Biochemist: The target is an archaeal 16S rRNA aminocarboxypropyltransferase: MENNPRLTVYHADQCAPKKCTGLKLKRFGFARIVKKIKFLPKRAIVLNPFSKIAFSASDRNRIQDFGLVALDCSWDKVQNVILKHVKGTSRCLPILIAGNPVNYGKTTKLTTVEALSAGLYISGFKEKAKTILSVFSWGHNFFDLNYELLERYCLAKNSTEIIQIQESISKDK

The starting design is a 67-residue minibinder: QEGATFLENLRMYLSQGEITADEAIKILNGFIEFNGFSEKETKKYKKKVKQILIDNGKDKYLKKVDQ

Predicted starting complex, target first:
């Protein structure tokens, strides 16, 4: 059985082309681009900041069977897109630190490739998570900054344990 | 525990200056609409976001949360 889950990026043409890591993933054959919501895989896990349910390793089997989707659009356009016709099972990524050069060191300002890599890593597809970031010269920064967090998140069994890890980080600060 | 990750992300965005208070309120409204929250649940999340705004010195925006 393949440990190579299908990656889909919804690209709404709202981001600057030079900053769109999803387009580079398509160019390298790692992801497909979808421009209309109705063409998104209906049963995939969708990385969605508006989900009330945190992403966790419990999503692994659905990702393996139906794939993982990232929404590559601005906050403003994400609201409009999400409210219209998003199918699938939405999950909100836990707090992670951006390794991309634009937002280096900032929490939650992940590029599309960082979001997909986080989802893959946390759900147990660590080799693919590393591979898709490897085509970016800065990609190693994401793992350097998040090694401890990603290891803790991937050992969490479900959303509740993810939230517990997040809460422990907040208390330590 | 539902919504904890959303609230923590919103808190971090605001505290890091990555979004404005107006943008945080817009994001909250999107969160409420996407999840189809009841009136009771909506009040709960509005109260939590008001506290996030207070914690970040954005007290003058509290009235907008209720609009």
């Amino acid at each position: 059985m393949e440990n190579n889950p299908r990656l889909t990026v919804y690209h709404a043409d709202q981001c600057a082309p030079k900053k769109c890591t999803g387009l580079k993933l398509k160019r390298f054959g790692f992801a497909r681009i979808v421009k209309k919501i109705k063409f998104l895989p209906k049963r995939a896990i969708v990385l969605n900041p508006f989900s009330k349910i945190a992403f966790s390793a419990s999503d692994r089997n659905r990702i393996q069977d139906f794939g993982l989707v990232a929404l590559d659009c601005s906050w403003d356009k994400v609201q409009n897109v999400i409210l219209k016709h998003v199918k699938g099972t939405s999950r909100c990524l836990p707090i992670l630190i951006a390794g991309n050069p634009v937002n280096y060191g900032k929490t939650t300002k992940l590029t599309t490739v960082e979001a997909l890599s986080a989802g893959l890593y946390i759900s147990g597809f660590k080799e693919k998570a590393k591979t898709i970031l490897s085509v970016f010269s800065w990609g190693h920064n994401f793992f350097d900054l998040n090694y401890e967090l990603l290891e803790r998140y991937c050992l969490a069994k479900n959303s509740t344990e993810i939230i517990q890890i997040q809460e422990s980080i907040s208390k330590d600060k | 525990q539902e919504g904890a990750t959303f609230l923590e992300n919103l808190r971090m965005y605001l505290s890091q200056g990555e979004i404005t208070a107006d943008e945080a309120i817009k994001i909250l409204n999107g969160f409420i609409e996407f999840n189809g929250f009841s009136e009771k649940e909506t009040k709960k999340y509005k109260k939590k976001v008001k506290q996030i705004l207070i914690d970040n010195g954005k007290d003058k925006y509290l009235k907008k949360v209720d609009q």

Where does it sit?

Structural biologist: Two binder helices cover a site built around target loop residues F50, K52, C92 to I95, T107 and T108. Target helices contribute W75 to L83 and I163 to S170. The structures and binding outcomes are all predictions, with no experiment behind them.

Biochemist: Binder K26, in helix 2, only grazes target D76 and Q79. What does K26R do to binding?

Structural biologist: Nothing notable; predicted binding holds steady. Arginine just brushes target V78, so both long, positive side chains seem peripheral. The start remains the running best.

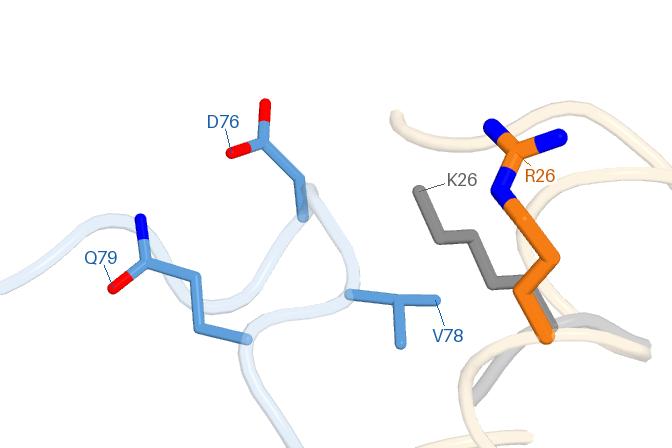
K26R near target D76, V78 and Q79, with the old side chain gray, the new one orange and target residues blue. Each close-up shows one of several predicted models, with close polar atoms joined by dashes; a bond that most other predictions lack is treated as absent in the text.

Biochemist: Binder F31, also in helix 2, rests against target F50 and K52. Is F31E likely to make the binder stickier?

Structural biologist: No, it is predicted to be far less sticky, and no reliable pose emerges. Glutamate could in principle pair with lysine, but probably cannot replace a ring covering nonpolar surface.

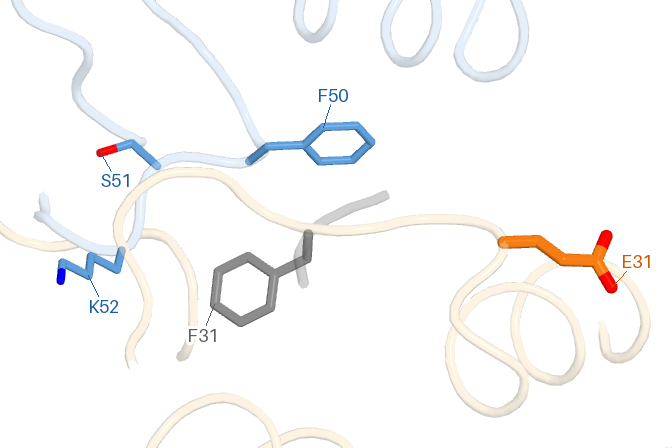
F31E laid onto the earlier design's pose, with target F50, S51 and K52.

Biochemist: Binder loop residue E18 lies against target K106 and forms a salt bridge with it. What is the expected outcome of E18Y?

Structural biologist: Probably unchanged binding. Tyrosine leans on target K106 and K109, and that packing may offset the lost charge pair. The swap is not kept.

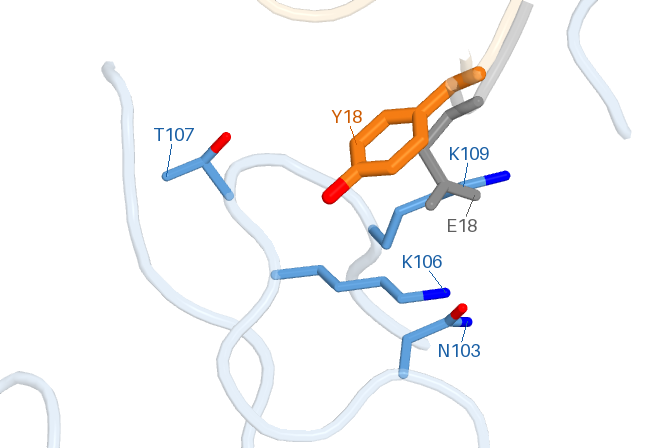
E18Y with target K106 and K109.

Biochemist: In binder helix 2, F34 touches target F50, I82 and S90. What does F34Q do?

Structural biologist: It weakens predicted binding. Glutamine still touches target I82 and hydrogen-bonds to its backbone, but leaves the other two. Contacts shift elsewhere too, and binder E18 loses its salt bridge. The new hydrogen bond seems a poor trade for the ring's broad packing.

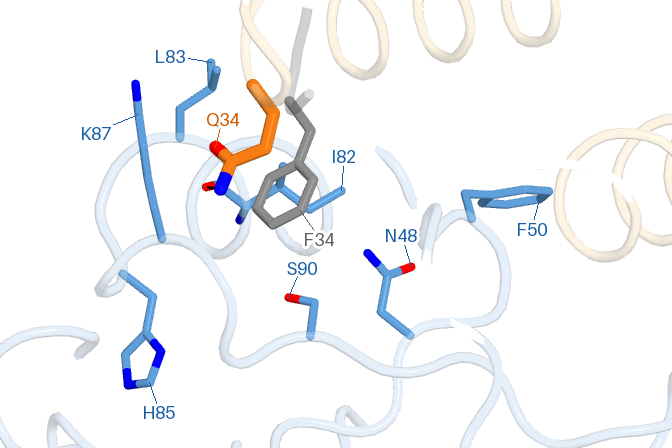
F34Q with target F50, I82 and S90.

Biochemist: Binder T5, in helix 1, sits against target C92. Is T5W likely to be stickier?

Structural biologist: No, the prediction is much less sticky. This candidate cannot be placed with confidence, plausibly because tryptophan is too large for the space threonine occupies.

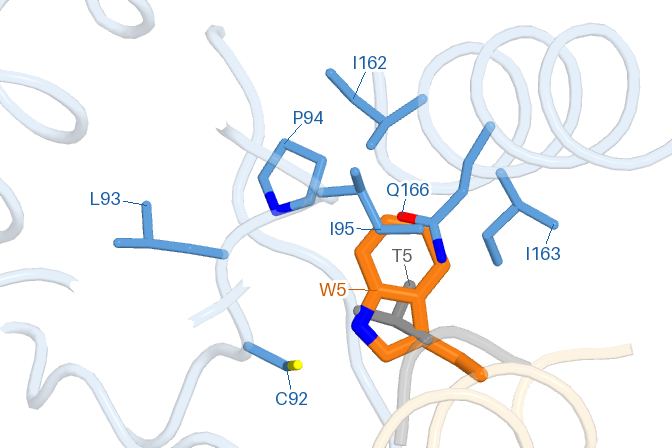
T5W with target C92, P94, I163 and Q166.

Biochemist: Binder G3, in the opening loop, makes a backbone-to-backbone hydrogen bond with target K52. What is expected of G3Y?

Structural biologist: Probably greatly diminished binding, with no dependable pose. Glycine may permit a close approach or a backbone bend that tyrosine cannot manage.

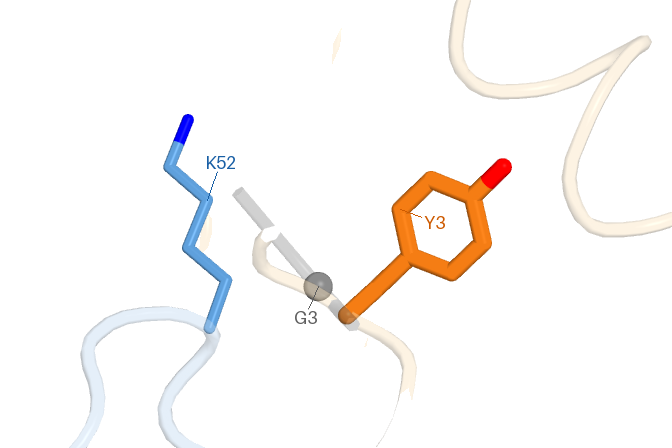
G3Y with target K52.

Biochemist: Binder G30, in helix 2, scarcely reaches target F50, Q79 and L83. What does G30I do?

Structural biologist: It strengthens predicted binding, and this candidate becomes the running best. Isoleucine settles against target F50, while binder F34 gains contact with target S51, V86 and K87. The swap likely fills a nonpolar gap, and replacing glycine may also steady the helix.

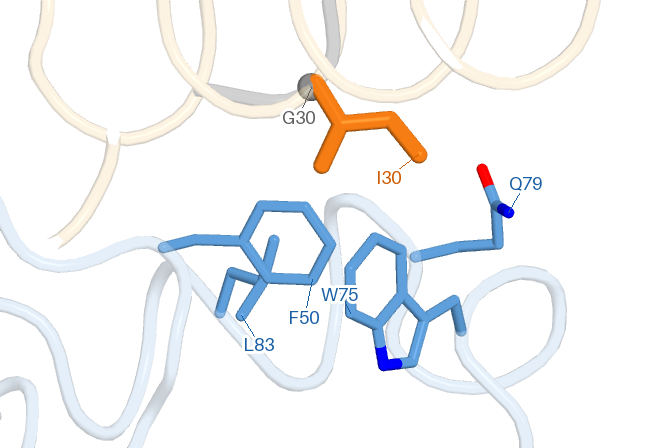
G30I with target F50, W75, Q79 and L83.

Biochemist: With G30I in place, binder T5 touches target A54, C92 and P94. Is T5V likely to be stickier?

Structural biologist: No, binding is predicted to be unchanged, so threonine stays. Valine keeps target A54 and C92, though binder Q16 loses its hydrogen bond to the backbone of target T107. Valine resembles threonine in shape, so size seems to matter more here than the hydroxyl.

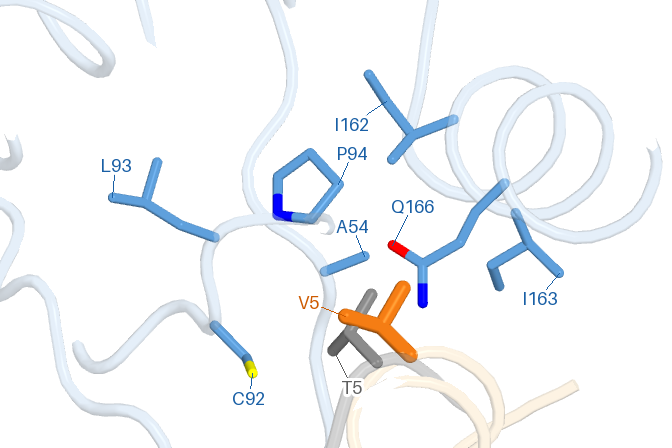
T5V with target A54, C92 and P94.

Biochemist: Binder E2, in the opening loop, lies along target K52 in a salt bridge. What is the expected outcome of E2Q?

Structural biologist: Probably diminished binding. Glutamine still touches the lysine but cannot pair charges with it. That loss apparently outweighs new contacts from binder N9 and Y13 to target T108.

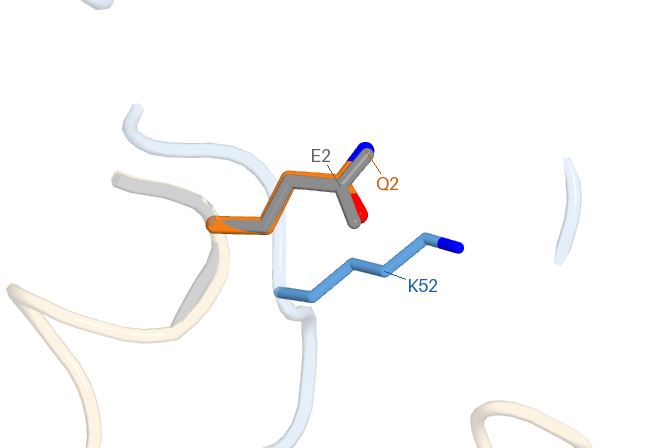
E2Q with target K52.

Biochemist: Binder E18 still has its salt bridge to target K106. What does E18D do?

Structural biologist: It strengthens predicted binding and joins G30I in the running best. Aspartate keeps the bridge and touches target K109. Binder N9 now meets target T108, and binder Y13 hydrogen-bonds to that residue's backbone. The shorter side chain may let this edge sit more snugly.

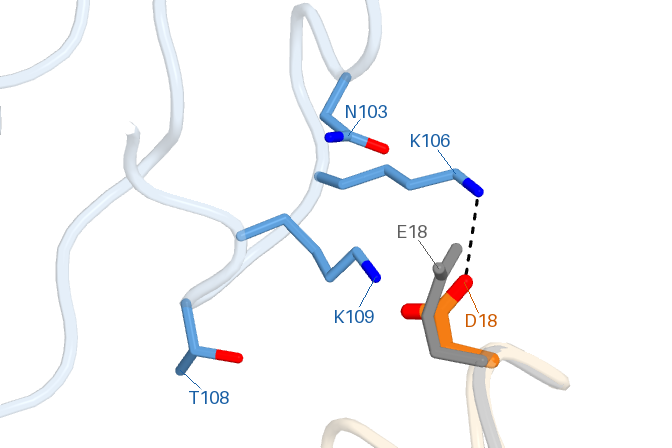
E18D with target K106, T108 and K109.

Biochemist: Binder E33, in helix 2, hydrogen-bonds to target Q79. Is E33Y likely to make the binder stickier?

Structural biologist: No, it is expected to be less sticky. Tyrosine only skims target L83 and K84. Binder A4 also loses a backbone hydrogen bond to target Q166, and binder T5 leaves target P94. The ring seems to give up a polar contact without finding useful packing.

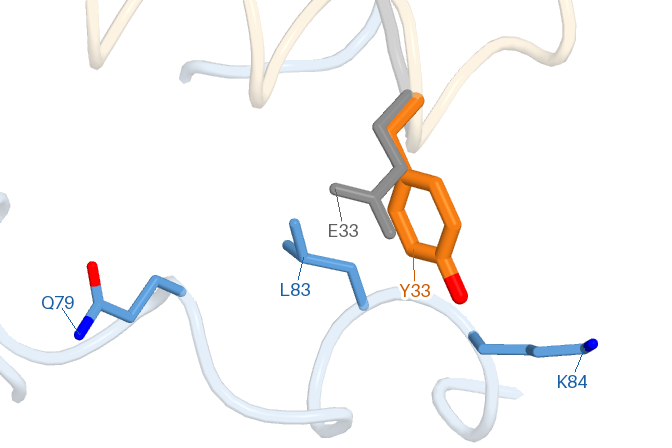
E33Y with target Q79, L83 and K84.

Biochemist: Binder I27, in helix 2, rests on target F50 and W75. What is expected of I27M?

Structural biologist: Probably improved binding, so the running best takes this swap too. Methionine touches the same two rings, so the contacts alone don't explain the gain. Its flexible, unbranched chain may fit them better.

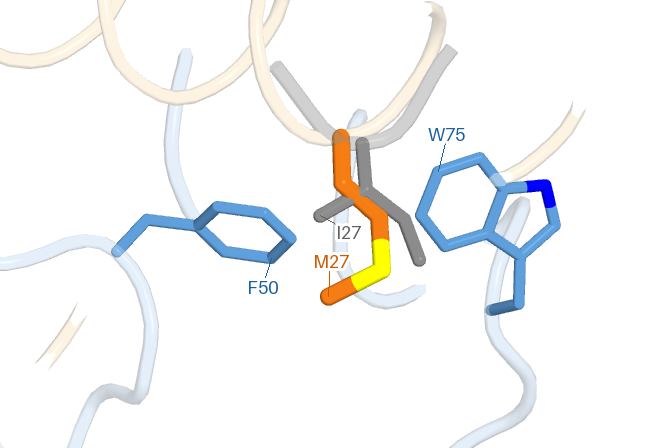
I27M with target F50 and W75.

Biochemist: Binder D18 pairs with target K106 and touches K109. What does going back, with D18E, do?

Structural biologist: Nothing notable; predicted binding holds steady, and aspartate stays. Glutamate keeps the salt bridge and lies against target K106 instead of K109. Aspartate's earlier advantage may therefore depend on the surrounding sequence.

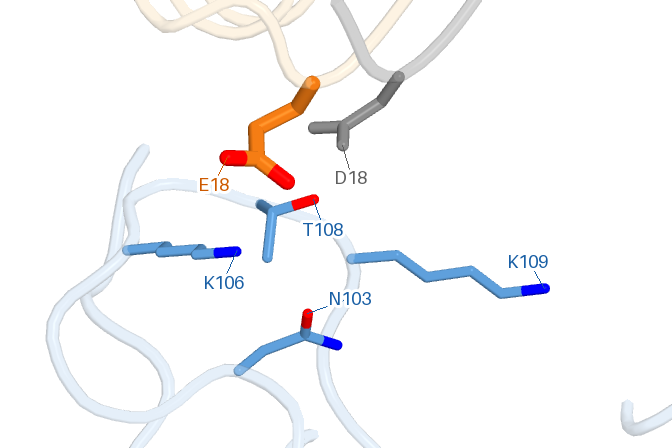
D18E with target K106, T108 and K109.

Biochemist: Binder E8, in helix 1, touches target I95 and Q166 and hydrogen-bonds to S170. Is E8F likely to be stickier?

Structural biologist: Yes, it is predicted to be stickier, and it enters the running best. Phenylalanine covers target I95, Q166 and I169. Binder T5 gains a hydrogen bond to target Q166, and binder N9 gains one to the backbone of target I95. A ring probably suits this largely nonpolar patch well enough to cover the losses, which include the S170 bond and binder D18's salt bridge.

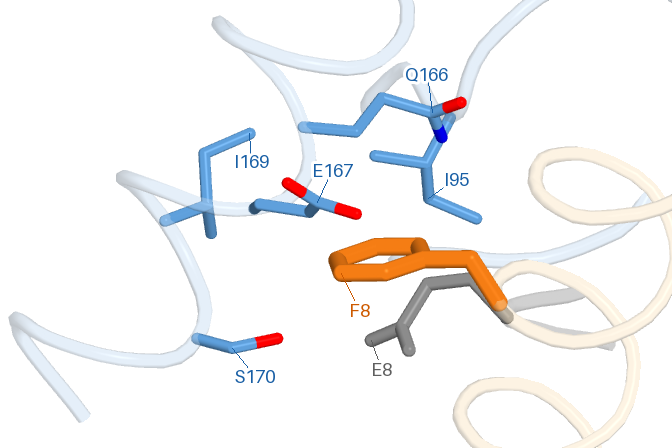
E8F with target I95, Q166, I169 and S170.

Biochemist: Next door, binder N9 touches target I95 and hydrogen-bonds to target Q166 and the backbones of L93 and I95. What is the expected outcome of N9Y?

Structural biologist: Probably diminished binding. Tyrosine meets target C92 and T108 but retains only the L93 hydrogen bond. Binder T5, F8 and M12 all lose some packing, suggesting that the ring both disrupts a polar network and nudges helix 1.

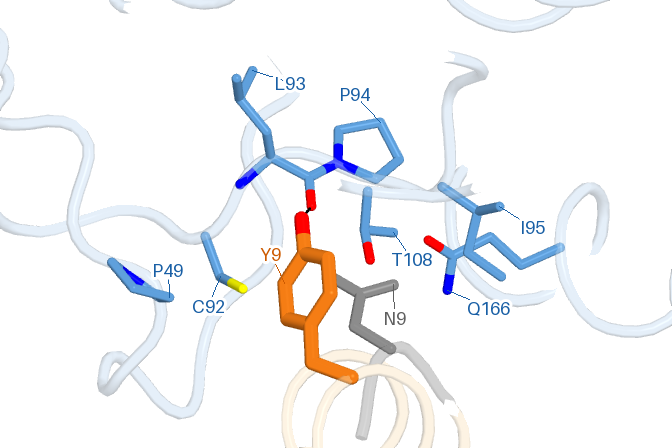
N9Y with target C92, L93, I95, T108 and Q166.

Biochemist: Binder G3 still shares its backbone hydrogen bond with target K52. What does G3W do?

Structural biologist: It sharply weakens predicted binding. Tryptophan finds no lasting contact, binder E2 loses its hold on target K52, and binder A4 leaves target I163. As with tyrosine, bulk here probably dislodges the start of the chain.

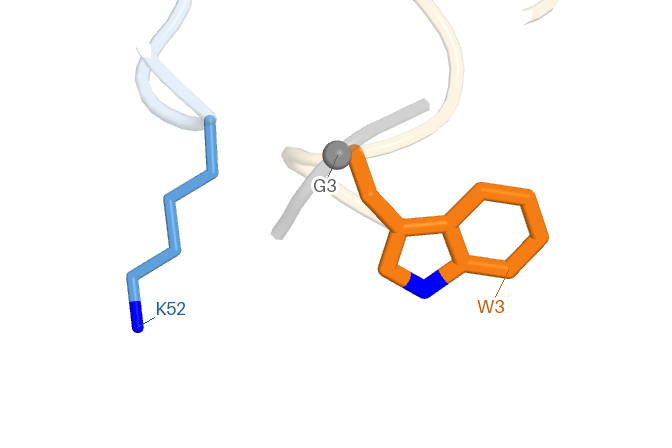
G3W with target K52.

Biochemist: Which candidate is best overall?

Structural biologist: The one carrying E8F+E18D+I27M+G30I. Its predicted binding is far better than the start's, and its interface is modelled with confidence.

Its sequence is: QEGATFLFNLRMYLSQGDITADEAIKMLNIFIEFNGFSEKETKKYKKKVKQILIDNGKDKYLKKVDQ

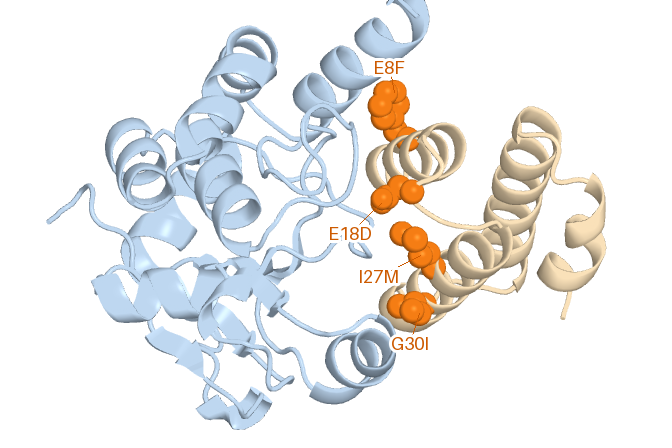
The final complex, with the target pale blue, the binder pale orange and side chains that differ from the start as orange spheres.

Biochemist: So what does this target want from a binder?

Structural biologist: The predictions favor nonpolar cover around target F50, from binder F6, M27, I30 and F31, with binder F34 against target I82 and S90. They favor another nonpolar patch over target I95, from binder F8, M12 and Y13. The polar anchors are a compact hydrogen-bonding asparagine at binder position 9 and a hold on target K52 through an acidic residue at binder position 2 and glycine at 3.

Binder position 5 suits a small branched side chain, while 18 is more forgiving and 26 accepts lysine or arginine. The predictions argue against bulky rings at binder positions 3, 5, 9 and 33, against removing the charge at 2, and against polar replacements for the phenylalanines at 31 and 34.